# Nanobody design against an archaeal NrdH-redoxin

The target is NrdH-redoxin from a Candidatus Diapherotrites archaeon.

Target sequence: MGAIVYSIPNCAKCRAAKALLKRLGVEYEEFDVMADKEKAKEMVEKRRAVRTEDSKEVSLPVLDINGIIVEGFDRAKIEEAVKNTT

Starting nanobody, numbered sequentially rather than by an antibody scheme: EVQLVESGGGLVQAGGFLRLSCELRGSSSPLLFFAWFRQAPGKEREFVAGMDGSTHYAEFVKGRFTISRDNAKSTVYLQMSSLKPEDTAIYFCARYRDVDDISSGERADYWGRGTQVTVSS

Predicted complex (target, then binder):
């Protein structure tokens, strides 16, 4: 099992996250949350599970790395999640 | 400071065209989920159109309005055609962090100040 990337077109942070996953050897599926309501809802539910109470920003990408949810591009968290899923 | 800024309103004759814009300023987040609402004098604010992973239009739109977006500019649009005097209202855009029930407006986390559209007969 690899990763899921919830993204949108023309998203620099989404491209950076995909590039990092590829460099780390992690296969991923990508879903455009502007074109797929079921995946948009799935993303929101996963984000809600990890969101702090005071965050008002919508951050992309949202990554699900074998059950570990990372919101936004955070290199350290992504690398840690990949390590912890082996 | 996060702001939604509407523009493009004005006075137009019945049957005419307008293109409204709503720009998200002060945020590094993309404008993902949004809706256009309108409020005529003495009436409640009502849903016009929105996007939540799919596109939605109120029944009264009847194919006359089209929403779109330009993510590079953090801007969304409402292209209005075949305008009628009953379309006269202040038009607002709203942003959402969630996909649930964008048609009510209750879950919007930001609202613009609105842009006036006046359609004369």
């Amino acid at each position: 099992m690899g990763a899921i990337v919830y993204s949108i077109p023309n998203c620099a942070k989404c491209r950076a996250a995909k590039a990092l996953l590829k460099r780390l050897g992690v296969e991923y599926e990508e879903f455009d949350v502007m074109a797929d309501k079921e995946k948009a809802k799935e993303m929101v539910e996963k984000r809600r599970a990890v969101r702090t109470e005071d965050s008002k920003e919508v951050s992309l990408p949202v990554l699900d790395i074998n059950g570990i949810i990372v919101e936004g591009f955070d290199r350290a968290k992504i690398e840690e999640a990949v390590k912890n899923t082996t | 400071e996060v702001q939604l800024v509407e523009s493009g309103g004005g006075l137009v004759q019945a049957g005419g065209f307008l293109r409204l814009s709503c720009e998200l300023r002060g945020s590094s987040s993309p404008l993902l989920f949004f809706a256009w609402f309108r409020q005529a004098p003495g009436k409640e604010r009502e849903f016009v159109a929105g996007m939540d992973g799919s596109t939605h239009y109120a029944e009264f739109v009847k194919g006359r309005f089209t929403i779109s977006r330009d993510n590079a500019k953090s801007t969304v649009y409402l292209q209005m055609s075949s305008l009628k005097p009953e379309d006269t209202a202040i038009y607002f855009c709203a942003r959402y962090r969630d996909v649930d029930d964008i048609s009510s407006g209750e879950r919007a986390d930001y609202w613009g100040r609105g842009t006036q559209v006046t359609v004369s007969s």

All structures and outcomes described here are model predictions, and none has been measured experimentally.

## Contacts across the CDR loops

The starting nanobody is our first reference, and every swap is in the binder. L31 in CDR1 has no lasting target contact, while D109 and Y110 in CDR3 only graze target K56. What does L31Y/D109T/Y110M do?

Result: Predicted binding is reduced, and the variant cannot be placed reliably on the target. Such sparse contacts do not explain the loss, and no single swap can be blamed.

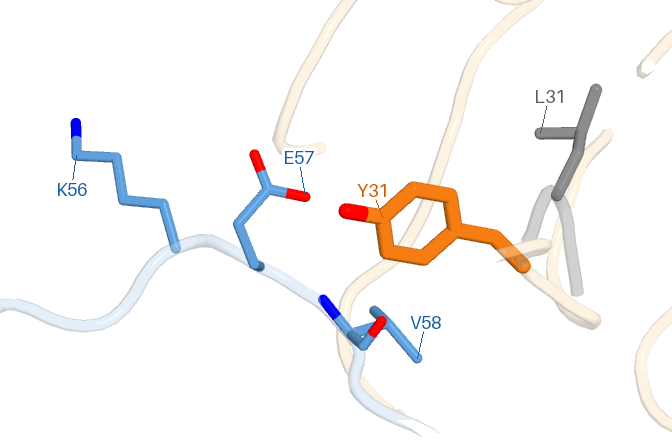
L31Y overlaid on the reference pose near target K56, E57 and V58, with the old side chain gray, the new one orange and target residues blue. Only one of the repeated predictions is pictured each time, with dashes for its possible hydrogen bonds; the description keeps to bonds found in a majority of the models.

G53 in CDR2 forms a backbone-to-backbone hydrogen bond with target D36. What happens when G53L gives it a side chain?

Result: Predicted affinity is lower, with no dependable pose. Glycine lets backbones approach closely, so leucine may crowd the target or strain the loop.

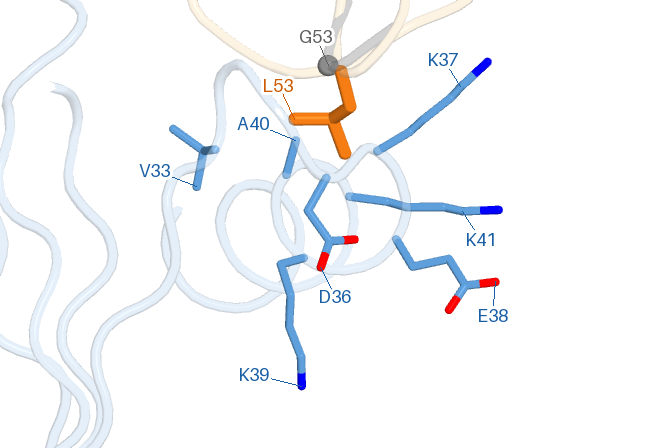
G53L overlaid on the reference pose beside target V33 and D36 through K41.

In CDR3, R95 hydrogen-bonds to the backbone of target K56, Y96 has no regular partner, and D100 brushes target K41 and R48. How does R95N/Y96F/D100T fare?

Result: The predicted effect is negative, and the binding mode becomes uncertain. Asparagine may be too short to replace arginine's hydrogen bond, although the other swaps could contribute.

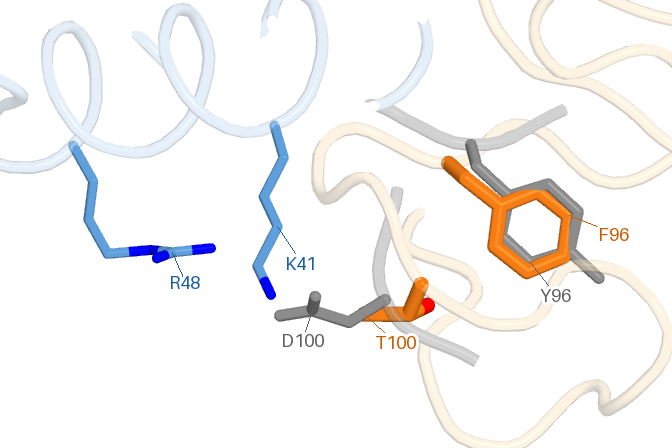
D100T and Y96F with target K41 and R48.

F33 in CDR1 rests against target A40, M43 and V44. D98 touches target V44 and forms a salt bridge with R48, close to D100. What follows from enlarging these binder residues with F33W/D98E/D100Y?

Result: The combination is expected to reduce affinity, and no convincing pose emerges. Extra bulk may fit poorly against the target helix, but the swaps cannot be separated.

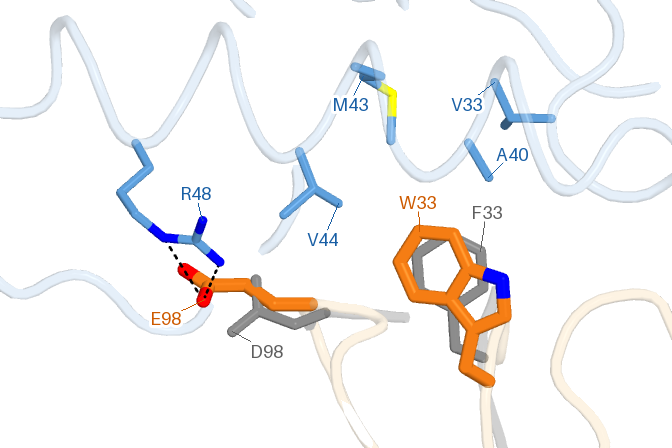
F33W and D98E with target V33, A40, M43, V44 and R48.

S29 in CDR1 hydrogen-bonds to target E57 and the backbone of V58, while G53 pairs with the D36 backbone. What does S29W/G53Y do with aromatic rings at both sites?

Result: Predicted binding is reduced, without a trustworthy pose, so the starting design remains the reference. Tryptophan lacks serine's hydroxyl, and tyrosine may meet the same lack of room proposed for leucine at 53.

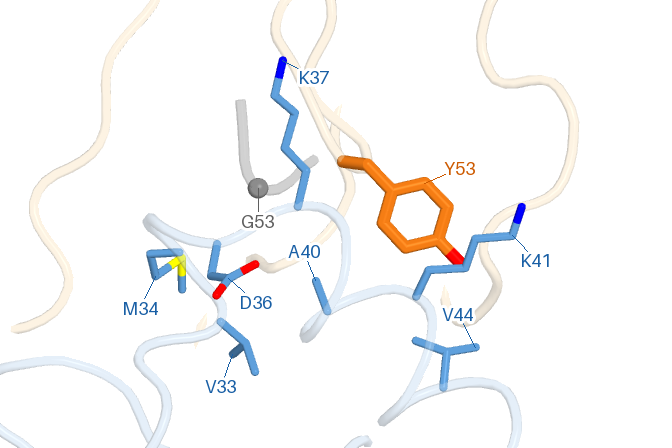
G53Y among target V33, M34, D36, K37, A40, K41 and V44.

## CDR3 and the target's helical face

E106 in CDR3 makes no persistent contact with the target. What is the effect of E106D, which shortens the side chain and keeps its charge?

Result: Predicted binding is essentially unchanged, and the swap is not adopted. D106 also stays clear of the target, which probably explains the tolerance, though framework N71 loses its contact with target M34.

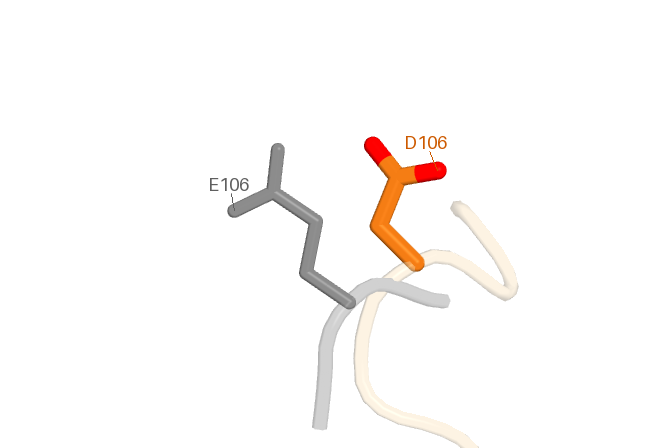
E106D, with no target residue close enough to draw.

R97 in CDR3 lies against target S55, K56 and V58 and hydrogen-bonds to the S55 backbone, but sits near the like charge of target R51. Neither E106 nor R107 engages the target. How does R97I/E106D/R107E compare?

Result: Predicted affinity is higher, and this variant becomes the reference. The nanobody repositions, with I97 against target V44 and V58, while D106 and E107 stay out of contact. Binder P30 gains target V58, F33 trades V44 for M34 and K37, and L32 gives up M34 and L60.

Replacing a repelled charge with a hydrophobic group between valines is a plausible cause. E106D alone made little difference, but R107E may share the credit.

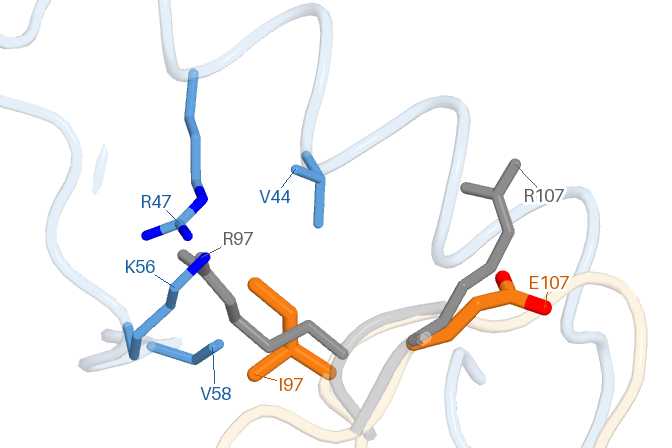
R97I and R107E with target V44, R47, K56 and V58, the old binder overlaid on the new pose.

F33 now lies against target M34, K37 and A40. What does F33D do by putting an acid near that lysine?

Result: Predicted affinity is much lower, and the complex has no reliable arrangement. Aspartate probably cannot replace the ring's nonpolar contact, and shielding its charge from water would be costly.

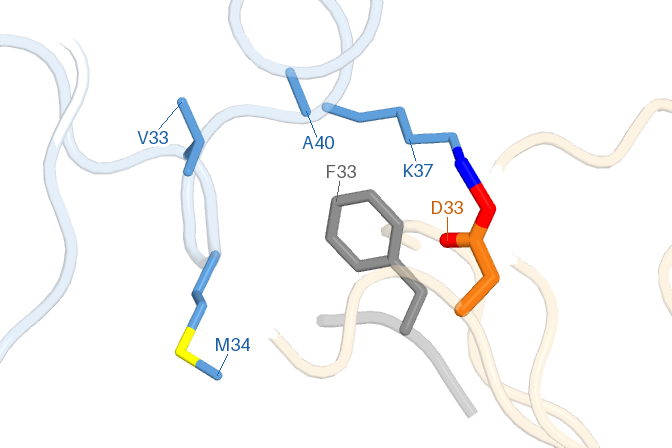
F33D with target V33, M34, K37 and A40.

D100 now forms a salt bridge with target K41 and a backbone hydrogen bond to K37, while lying near the like charge of E38. How does D100F change the balance?

Result: The predicted effect is negative. F100 keeps the backbone bond but loses both charge interactions, suggesting that the attraction to K41 outweighs the repulsion from E38. Binder R95 and Y110 gain polar contacts with target E57, but S29, P30 and L32 stop nestling against V58.

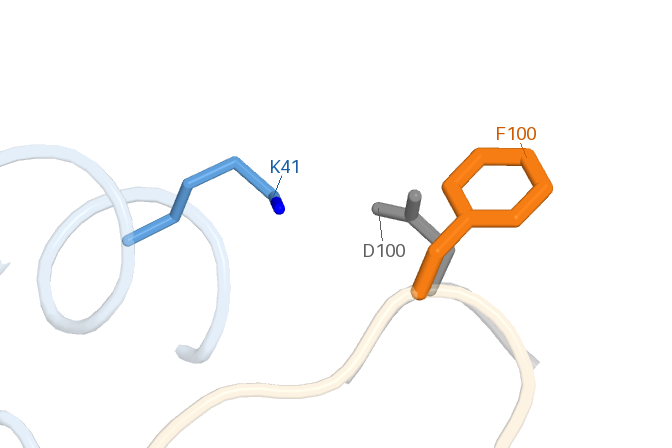
D100F with target K41.

## The charged rim and neighboring positions

D52 in CDR2 lies along target K37 and forms a salt bridge with it, while Y110 leans on target K56. What comes of D52N/Y110H?

Result: Predicted binding is greatly reduced. N52 still touches K37 but has no charge to pair with it, and H110 disengages. The binder moves: G53 forms backbone bonds with target D36 and K37, F33 trades M34 for V44, and S29 and P30 no longer rest against V58. Weakening the hold on both target lysines is a likely cause, with each swap's share unknown.

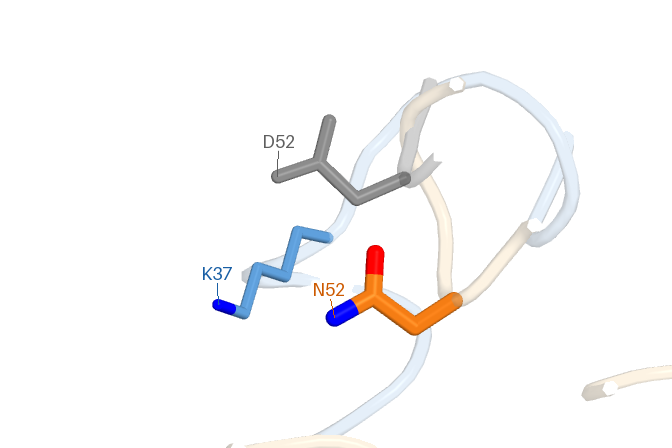
D52N with target K37.

S29 touches target V58 and hydrogen-bonds to its backbone and to E57, while Y110 meets target K56. What should we expect from S29I/Y110R?

Result: These swaps are expected to reduce affinity. I29 contacts target V58 and L60 without serine's hydrogen bonds, and R110 finds no stable partner. Binder R95 and D98 gain salt bridges with target E57 and K56, respectively, but D109 approaches the like charge of E57.

Binder P30 and L32 also lose V58, and R95 loses its backbone bond. The added hydrophobic contact and salt bridges apparently do not repay these losses.

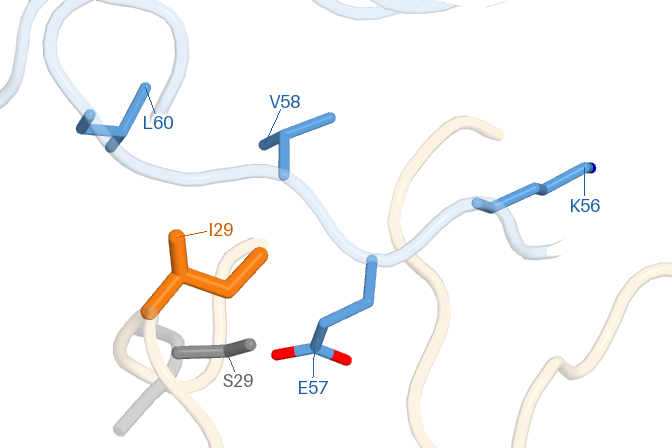
S29I with target K56, E57, V58 and L60.

S27 in CDR1 hydrogen-bonds to target E57, while D52 and D100 pair with target K37 and K41. What happens when S27H/D52Y/D100Y puts rings at these positions?

Result: Predicted affinity falls sharply, and no credible pose is found. Both acids are gone, so lost charge pairing is a reasonable explanation, though histidine or the added bulk may also matter.

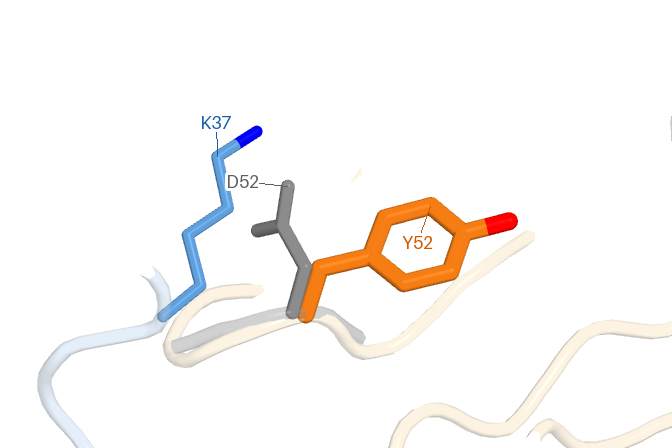
D52Y overlaid on the reference pose beside target K37.

Binder H56 in CDR2 has no sustained target contact, and Y110 rests on the target's K56. What does H56K/Y110W bring?

Result: Predicted binding is improved, making this the new reference. W110 spans target K56 and E57, while the binder's new K56 has no lasting partner. S29 exchanges its hydrogen bond to E57 for simple contact. The broad indole ring may cover the aliphatic stems of those target side chains better, although H56K is not tested separately.

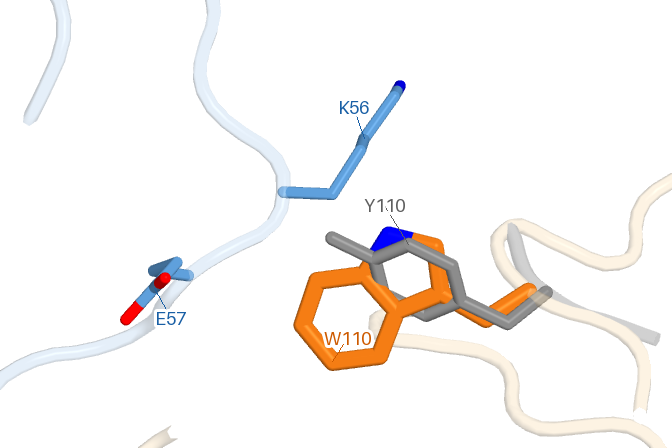
Y110W with target K56 and E57.

F34 follows F33 in CDR1 but has no consistent contact with the target. What does the smaller side chain of F34V do?

Result: The predicted effect is positive, and the swap joins the reference. V34 does not engage the target either, and the only new interaction places binder K56 near the like charge of target K37. The contacts do not explain the gain, which might arise within the nanobody.

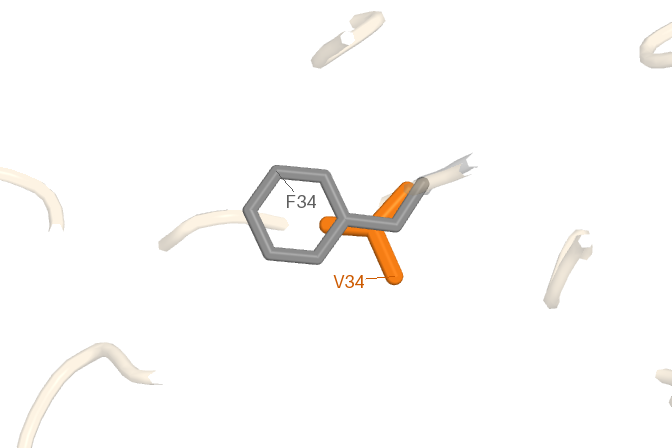
F34V, with no target residue near enough to show.

## The hydrophobic patch around target V58

P30 in CDR1 sits against target I8, V58 and L60. How does P30R fare there?

Result: The swap is expected to reduce affinity severely, and the model settles on no clear pose. Arginine brings a long, charged chain to a nonpolar patch and removes proline's backbone constraint, either of which could disrupt the fit.

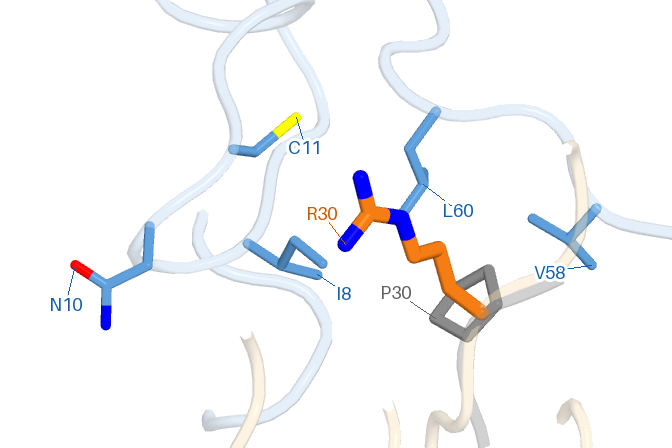
P30R with target I8, N10, C11, V58 and L60.

L32 in CDR1 contacts target V58. What changes when L32I moves the side chain's branch point?

Result: Predicted affinity stays about level, so the reference keeps leucine. I32 only skims target I8, V33 and M34, and binder D100 no longer sits close to target E38. This position seems to accept either hydrophobic shape.

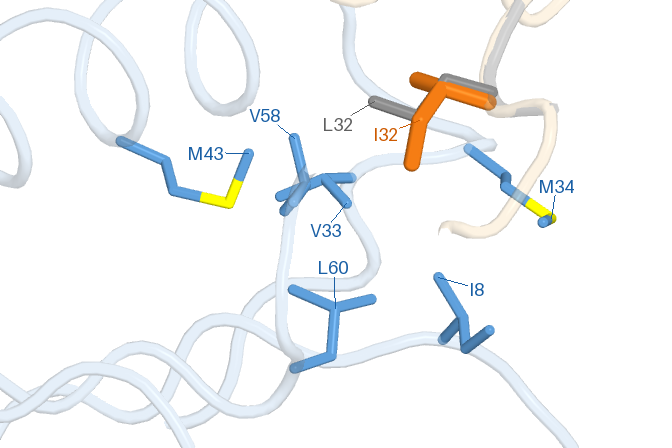
L32I with target I8, V33, M34, M43, V58 and L60.

Besides L32's contact with target V58, R95 bonds to the target K56 backbone, and V99 in CDR3 lightly touches target K37 and K41. What does L32I/R95M/V99A do?

Result: Predicted binding is strongly reduced, leaving the pose unresolved. Since L32I alone is tolerated, suspicion falls on R95M, V99A or the combination. Methionine, like the earlier asparagine, probably cannot reproduce arginine's long-reaching hydrogen bond.

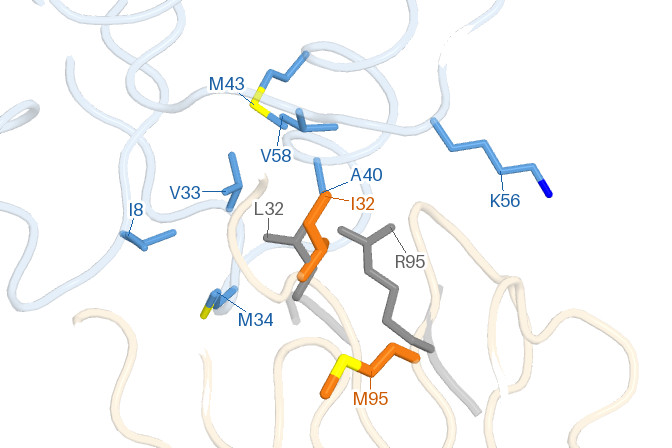
L32I and R95M with target I8, V33, M34, A40, M43, K56 and V58.

I97 fits among target V44, K56 and V58. What is the effect of the larger, aromatic side chain of I97Y?

Result: Predicted affinity is far lower, with no well-supported pose. The flexible arginine and compact isoleucine could both be placed here, which suggests that tyrosine's rigid ring fits the space poorly.

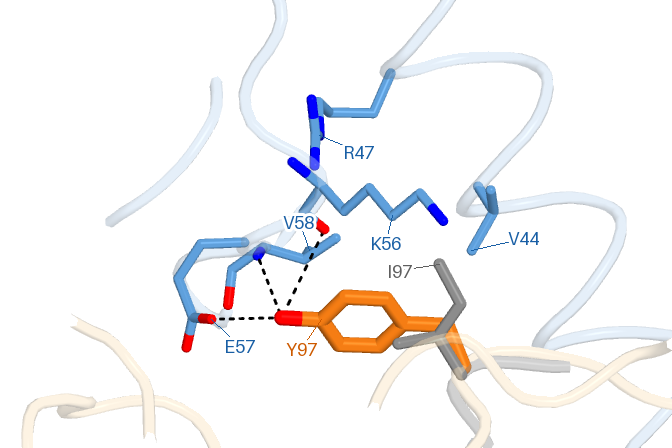
I97Y with target V44, R47, K56, E57 and V58.

## What this target asks of a binder

The best design overall carries F34V/H56K/R97I/E106D/R107E/Y110W. Its predicted binding is much improved over the start, and its interface is modelled with moderate confidence.

Final sequence: EVQLVESGGGLVQAGGFLRLSCELRGSSSPLLFVAWFRQAPGKEREFVAGMDGSTKYAEFVKGRFTISRDNAKSTVYLQMSSLKPEDTAIYFCARYIDVDDISSGDEADWWGRGTQVTVSS

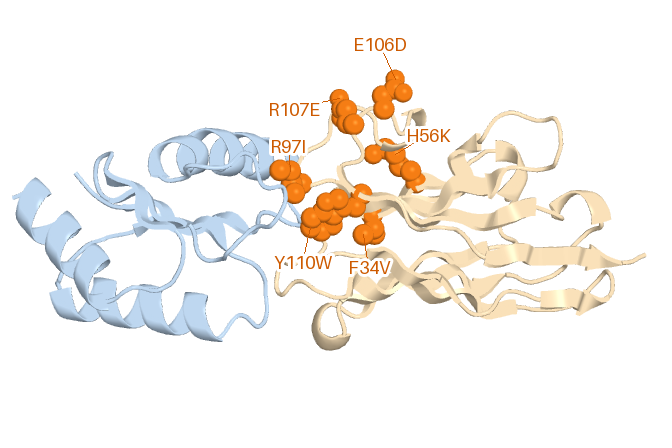
The final complex, with the target pale blue, the binder pale orange and side chains that differ from the start as orange spheres.

The predictions favor a closely fitted nonpolar center: binder P30 against target I8, V58 and L60, F33 against M34, K37 and A40, and a compact hydrophobic residue such as I97 between V44 and V58. Binder position 32 takes leucine or isoleucine, and valine is preferred to phenylalanine at 34 for reasons the contacts leave open.

Around that center, they favor acids at binder 52 and 100 facing target K37 and K41. Small hydrogen-bonding residues at 27 and 29, arginine at 95 and tryptophan at 110 appear to suit the target's K56 to V58 loop, though these preferences rest on combined swaps.

The changes to avoid, by the same predictions, are arginine at 30, aspartate at 33, tyrosine at 97, loss of the acids paired with the target's lysines and, at least in the starting pose, bulk at 53.